The target is an AlpA family phage regulatory protein from Pseudoxanthomonas winnipegensis.

Target sequence: MNTQPEELATLKRVREMTGMGTTYIYTMRGDPKNPFPAHIKVGRRSMWVVSEVHAWIHRQIDSSRDKV

Starting nanobody, numbered sequentially along the chain: QVQLQESGGGLVQPGGSLRLSCAASGFISSISYRGWFRQAPGKEREFVAASNLRTGDTNYADSVKGRFTISTDNAKNTVYLQMNSLNSGDTAVYYCAAWYWPGDYEDSGILRFYWGQGTQVTVSS

Backbone model:
Amino acid sequence: MNTQPEELATLKRVREMTGMGTTYIYTMRGDPKNPFPAHIKVGRRSMWVVSEVHAWIHRQIDSSRDKV
Amino acid sequence: QVQLQESGGGLVQPGGSLRLSCAASGFISSISYRGWFRQAPGKEREFVAASNLRTGDTNYADSVKGRFTISTDNAKNTVYLQMNSLNSGDTAVYYCAAWYWPGDYEDSGILRFYWGQGTQVTVSS
Repeated sequence: MNTQPEELATLKRVREMTGMGTTYIYTMRGDPKNPFPAHIKVGRRSMWVVSEVHAWIHRQIDSSRDKV
Repeated sequence: QVQLQESGGGLVQPGGSLRLSCAASGFISSISYRGWFRQAPGKEREFVAASNLRTGDTNYADSVKGRFTISTDNAKNTVYLQMNSLNSGDTAVYYCAAWYWPGDYEDSGILRFYWGQGTQVTVSS
């Protein structure tokens, strides 16, 4: 019944989670195969849904394994 | 455990006004921000307005500045969005939101965020 909060990550935390730089994160929004999740503006700050970033990471791992 | 309930959505003519309300219940003592987001069909959810409950500072998306006003009634744990001069671009599902930084540290990099279920606002032409 009670809803747990979503966790939203700052850009700094997304960089830590993914190992990616800022430019690459925004560029990957345009990746036709596995686009990086859209950010949400909270005030002036860009934030990402943590679960979406995790799902993107898992898809990246799966794609890399399939290339072998 | 925070629960948010929106009300006040509906159908309105261009140039009209609506007032949205969002009541909060549950463990809300840690909440430092309240706000509104919206999502039009086929578009990404976008920020509309926020109020910092600690400072009283407000922030608005450029697309709504001067037309929308966020306000709070802390005694009722309710936040309002007064929407004036509505146009077809304002048609969307409006989501109430509440959020905080765990331990009041922005440096944690993780925001704890609660959504309401949404209320439809339709501006007919």

All structures and outcomes here are computed predictions, and none has been measured.

## Round 1

The edits are N59G/F113Y. The binder's N59, in CDR2, grazes target G43 and R44. Its F113, in CDR3, forms a backbone hydrogen bond with target E6 and packs against E6, L8 and V42. The modelled interface deteriorates sharply, leaving no reliable pose. Tyrosine's hydroxyl may suit the greasy L8/V42 patch poorly, although the glycine could also be responsible.

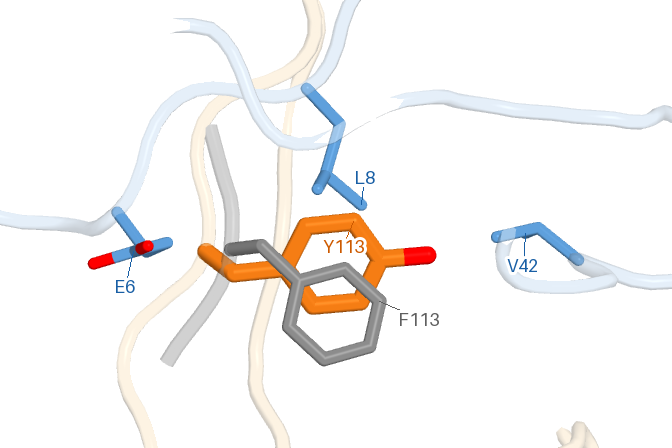
Binder edit F113Y beside target E6, L8 and V42, with the old side chain gray, the new one orange and target residues blue. Throughout, dashed lines are the polar contacts of just the one model drawn; only those that persist from model to model count as bonds in the text.

## Round 2

R112D/F113Y/Y114D alters three consecutive CDR3 residues of the starting design. R112 makes a salt bridge with target E7, and both it and Y114 rest on target P5. The predicted loss is large, and the model cannot place the binder with confidence. Two new aspartates near the target's acidic E6 and E7 plausibly cause repulsion.

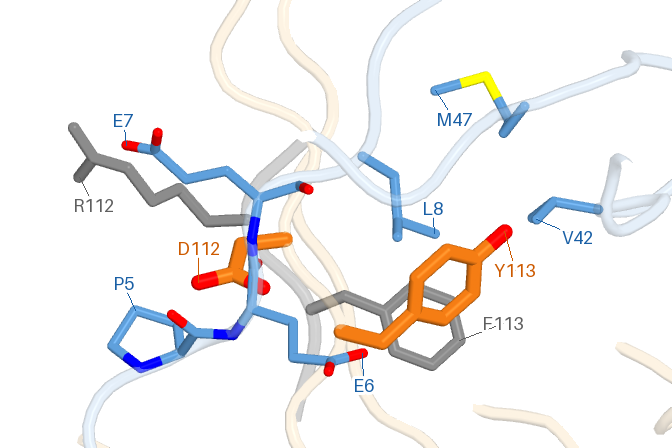
F113Y and R112D, with target P5, E6, E7, L8 and V42.

## Round 3

Next is L111I/F113N. The binder's L111 pairs its backbone with target L8 and leans on target M47, while F113 covers target L8 and V42. This variant is far less likely to bind, by the model, and has no dependable pose. Asparagine probably offers too little nonpolar surface, but its effect cannot be separated from the isoleucine's.

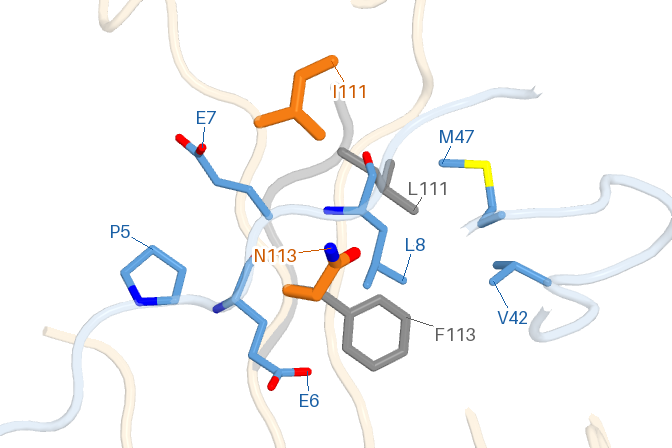
F113N and L111I, with target E6, L8, V42 and M47.

## Round 4

G109N/L111V/F113A changes the binder residues whose backbones bond to target T10, L8 and E6, respectively. The combination is predicted to be strongly deleterious, and no convincing complex emerges. Shrinking both 111 and 113 may leave target L8, V42 and M47 poorly covered. The starting design remains the parent sequence.

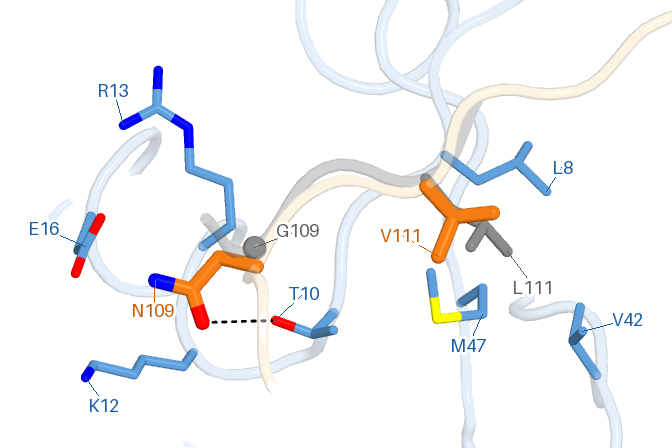
G109N and L111V, with target L8, T10, V42 and M47.

## Round 5

D104G replaces a CDR3 aspartate that has no lasting contact with the target. The edit is predicted to be helpful. Glycine makes no steady contact either, so the contacts do not explain the gain; added loop flexibility or the removal of a charge might. D104G joins the parent sequence.

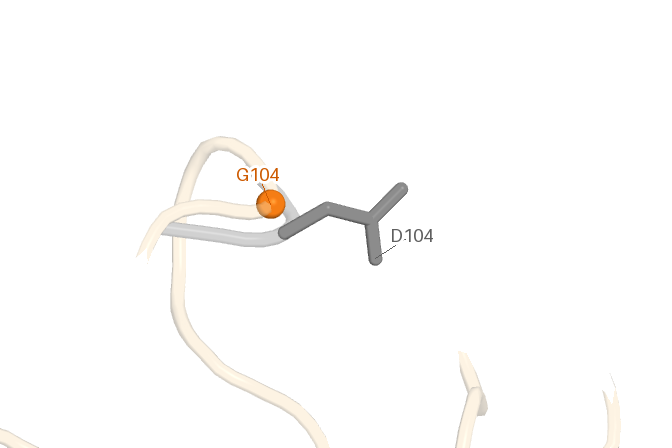
D104G, with no target residue near enough to draw.

## Round 6

The edits are Y105D/G109L. The binder's Y105 makes no steady target contact, and G109 meets target T10 through a backbone hydrogen bond. The modelled interface improves.

L109 keeps that bond, adds another to T10 and packs against it, while D105 stays free of the target. Binder D107 now bonds to T10, and S108 gains contacts with target K12 and R13. In exchange, the binder loses W101's contact with T10 and the salt bridges from E106 to target R45 and R112 to target E7. The loop seems to settle more closely around T10, though neither edit can be credited alone. Both are carried forward.

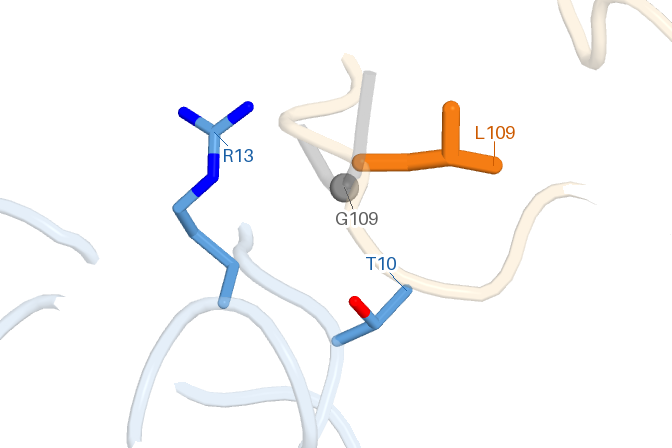
G109L, with target T10 and R13.

## Round 7

This round tries S108A/L109W/F113E. The binder's S108 touches target K12 and hydrogen bonds to R13 and E16; L109 sits on target T10, and F113 on target L8 and V42. The result is a large predicted loss, with no trustworthy pose. Glutamate would put a charge against a nonpolar patch and near target E6, and alanine gives up serine's hydroxyl. Either could matter.

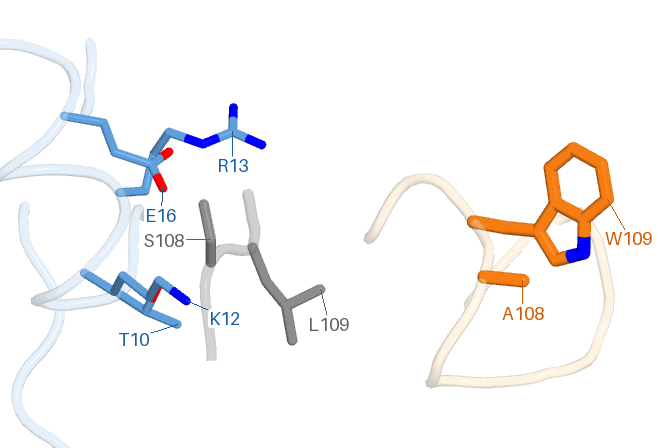
L109W and S108A, with target T10, K12, R13 and E16.

## Round 8

S108K/L109T/F113W revisits the same binder positions, which face the target's K12/R13 helix, T10 and the L8/V42 patch. The set is predicted to be very harmful, and the binder's placement becomes uncertain. Lysine may be repelled by K12 and R13, and tryptophan may be too bulky at 113.

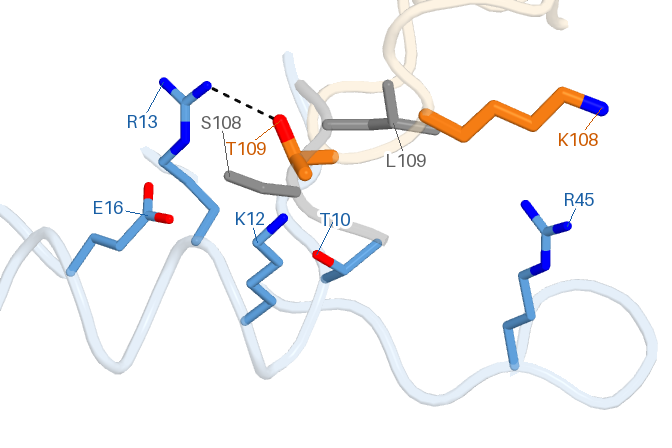
L109T and S108K, with target T10, K12, R13 and E16.

## Round 9

In W101Y/L109G/L111M, the outgoing binder residues pack against target R45, T10 and M47, respectively. Together the edits are predicted to be neutral.

Y101 only brushes R45, G109 retains one backbone bond to T10, and M111 reproduces leucine's contacts with target L8 and M47. Binder D107 and S108 lose contacts they gained in round 6, while Q1 picks up target T3 and R112 packs against target E7. The preserved backbone pairing may explain the tolerance. The parent sequence stays as it is.

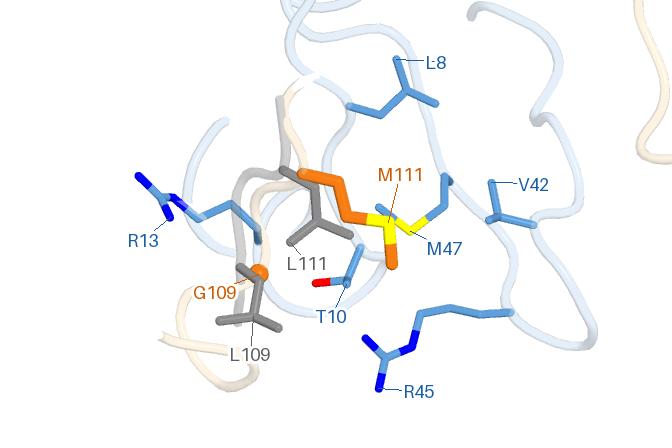
L111M and L109G, with target L8, T10, V42 and M47.

## Round 10

The edits are I28T/L111M/F113I. The binder's I28, in CDR1, has no steady target contact. L111 lies against target M47 and F113 against target L8 and V42, and both are also held by backbone bonds. By the model, this variant is more likely to bind.

Both backbone bonds survive. M111 now spans L8, V42 and M47, I113 packs against target E6 and L8, and T28 makes no steady contact. Binder W101 regains target T10 and M47, and E106 makes a backbone hydrogen bond to target R45, while D107 and S108 shed some contacts. Flexible methionine and compact isoleucine may share the nonpolar patch more effectively, though no edit is isolated. All three enter the parent sequence.

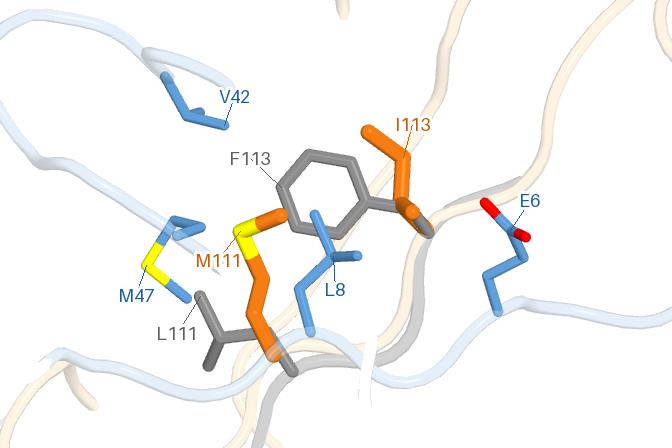
L111M and F113I, with target E6, L8, V42 and M47.

## Round 11

L109F replaces a leucine that hydrogen bonds to target T10 and now lies against target K12 and R13. The edit is predicted to be harmless but brings no clear gain. F109 keeps the bonds and packs against target T10 and R45 instead. Binder W101 trades T10 for target V42, which M111 releases. Position 109 appears to accept different shapes while its backbone stays paired. Leucine is retained.

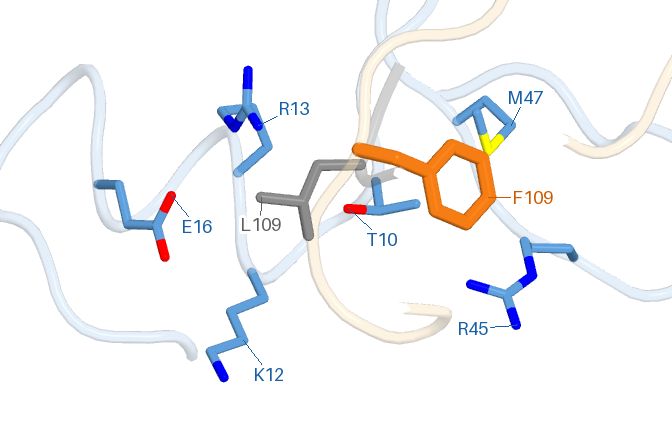
L109F, with target T10, K12, R13 and R45.

## Round 12

R112G/Y114N removes the binder arginine that touches target P5 and again forms a salt bridge with E7, along with the tyrosine covering target Q4 and P5. The modelled interface deteriorates severely, and no pose is credible. Both large side chains around P5 are gone, and glycine may also loosen the paired stretch of CDR3.

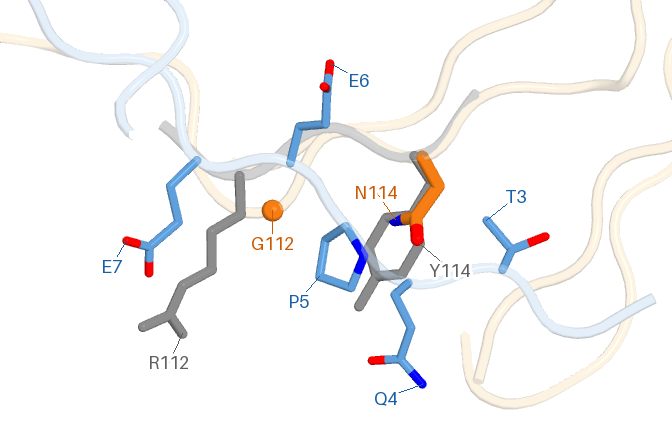
R112G and Y114N, with target Q4, P5 and E7.

## Round 13

Next comes I110N/Y114V. The binder's I110 packs against target E7 and A9, and Y114 against target Q4 and P5. A large predicted loss follows. The binder adopts a different pose, in which neither new residue holds a steady contact. The original arrangement probably relies on nonpolar packing at one or both positions.

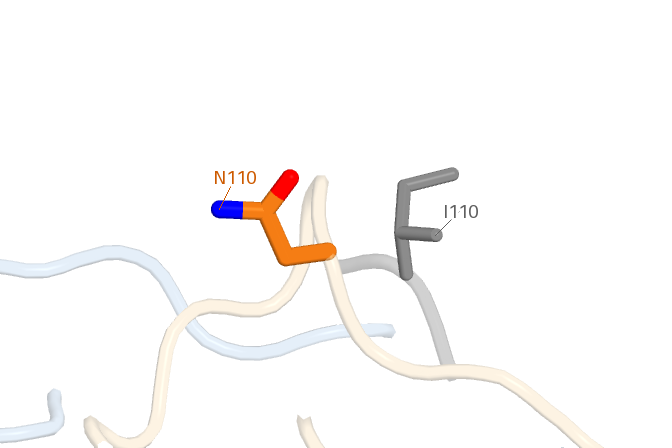
I110N, with no target residue within drawing range.

## Round 14

W99F changes a CDR3 tryptophan that rests on target V42. The edit is predicted to be deleterious. Phenylalanine still reaches V42, but binder M111 loses target M47 and binder Q117 loses target M1. The larger indole ring may support the surrounding packing, so W99 stays.

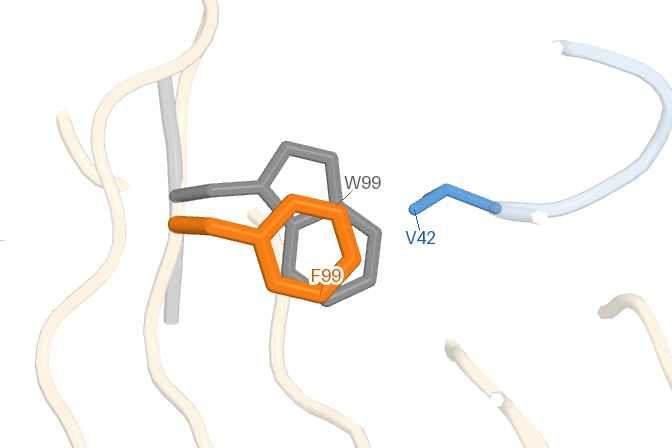
W99F, with target V42.

## Round 15

The edits are N59F/I113N. The binder's N59 skims target G43, while I113 bonds to target E6 through its backbone and packs against E6 and L8. The variant is much less likely to bind, by the model, which finds no reliable pose. As in round 3, a polar asparagine at 113 is a plausible cause, again confounded by a second edit.

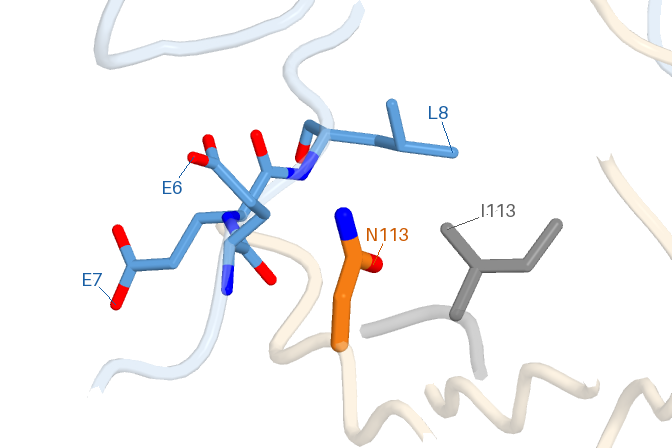
I113N, with target E6, E7 and L8.

## Round 16

This round makes N59L/E106W/L109M. The binder's N59 lightly touches target G43, E106 has a backbone hydrogen bond to target R45, and L109 contacts target T10, K12 and R13. The combination is predicted to be harmful.

L59 makes only glancing contact, and W106 packs against R45 without the hydrogen bond. M109 extends to target E16 but keeps just one bond to T10, and binder F47 loses target K41. The added nonpolar bulk apparently fails to repay these losses, and the edits are dropped.

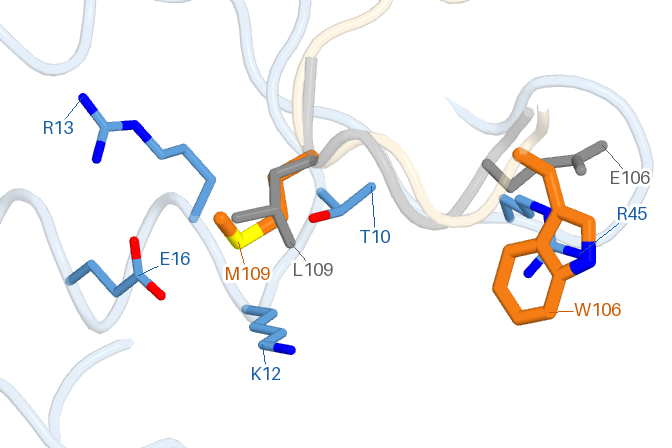
L109M and E106W, with target T10, K12, R13, E16 and R45.

## What the predictions favor

The best design comes from round 10 and carries I28T/D104G/Y105D/G109L/L111M/F113I. It is predicted to be far more likely to bind than the start, although confidence in its interface is only moderate.

Final sequence: QVQLQESGGGLVQPGGSLRLSCAASGFTSSISYRGWFRQAPGKEREFVAASNLRTGDTNYADSVKGRFTISTDNAKNTVYLQMNSLNSGDTAVYYCAAWYWPGGDEDSLIMRIYWGQGTQVTVSS

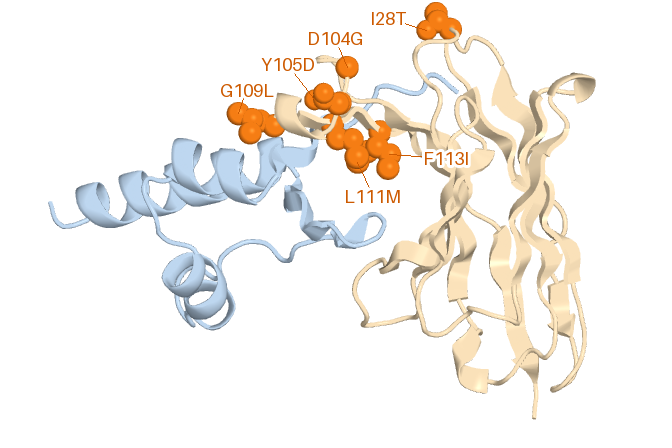
The whole final complex, with the target pale blue, the binder pale orange and side chains that differ from the start as orange spheres.

The predictions favor a CDR3 that runs along the target's strand, with the backbones of binder residues 109, 111 and 113 bonded to target T10, L8 and E6. Methionine at 111 and isoleucine at 113 suit the nonpolar patch of target L8, V42 and M47, as do leucine and phenylalanine. Binder W99, ahead of phenylalanine there, covers V42 alongside framework F37 and F47. Position 109 is more permissive, accepting leucine or phenylalanine.

The model also favors keeping nonpolar I110 against target E7 and A9, positive R112 near target E7, and aromatic Y114 over target P5. It disfavors variants that strip these side chains, add acids near target E6 and E7, or make 113 polar, charged, tiny or larger than phenylalanine, though all of these warnings come from combined edits.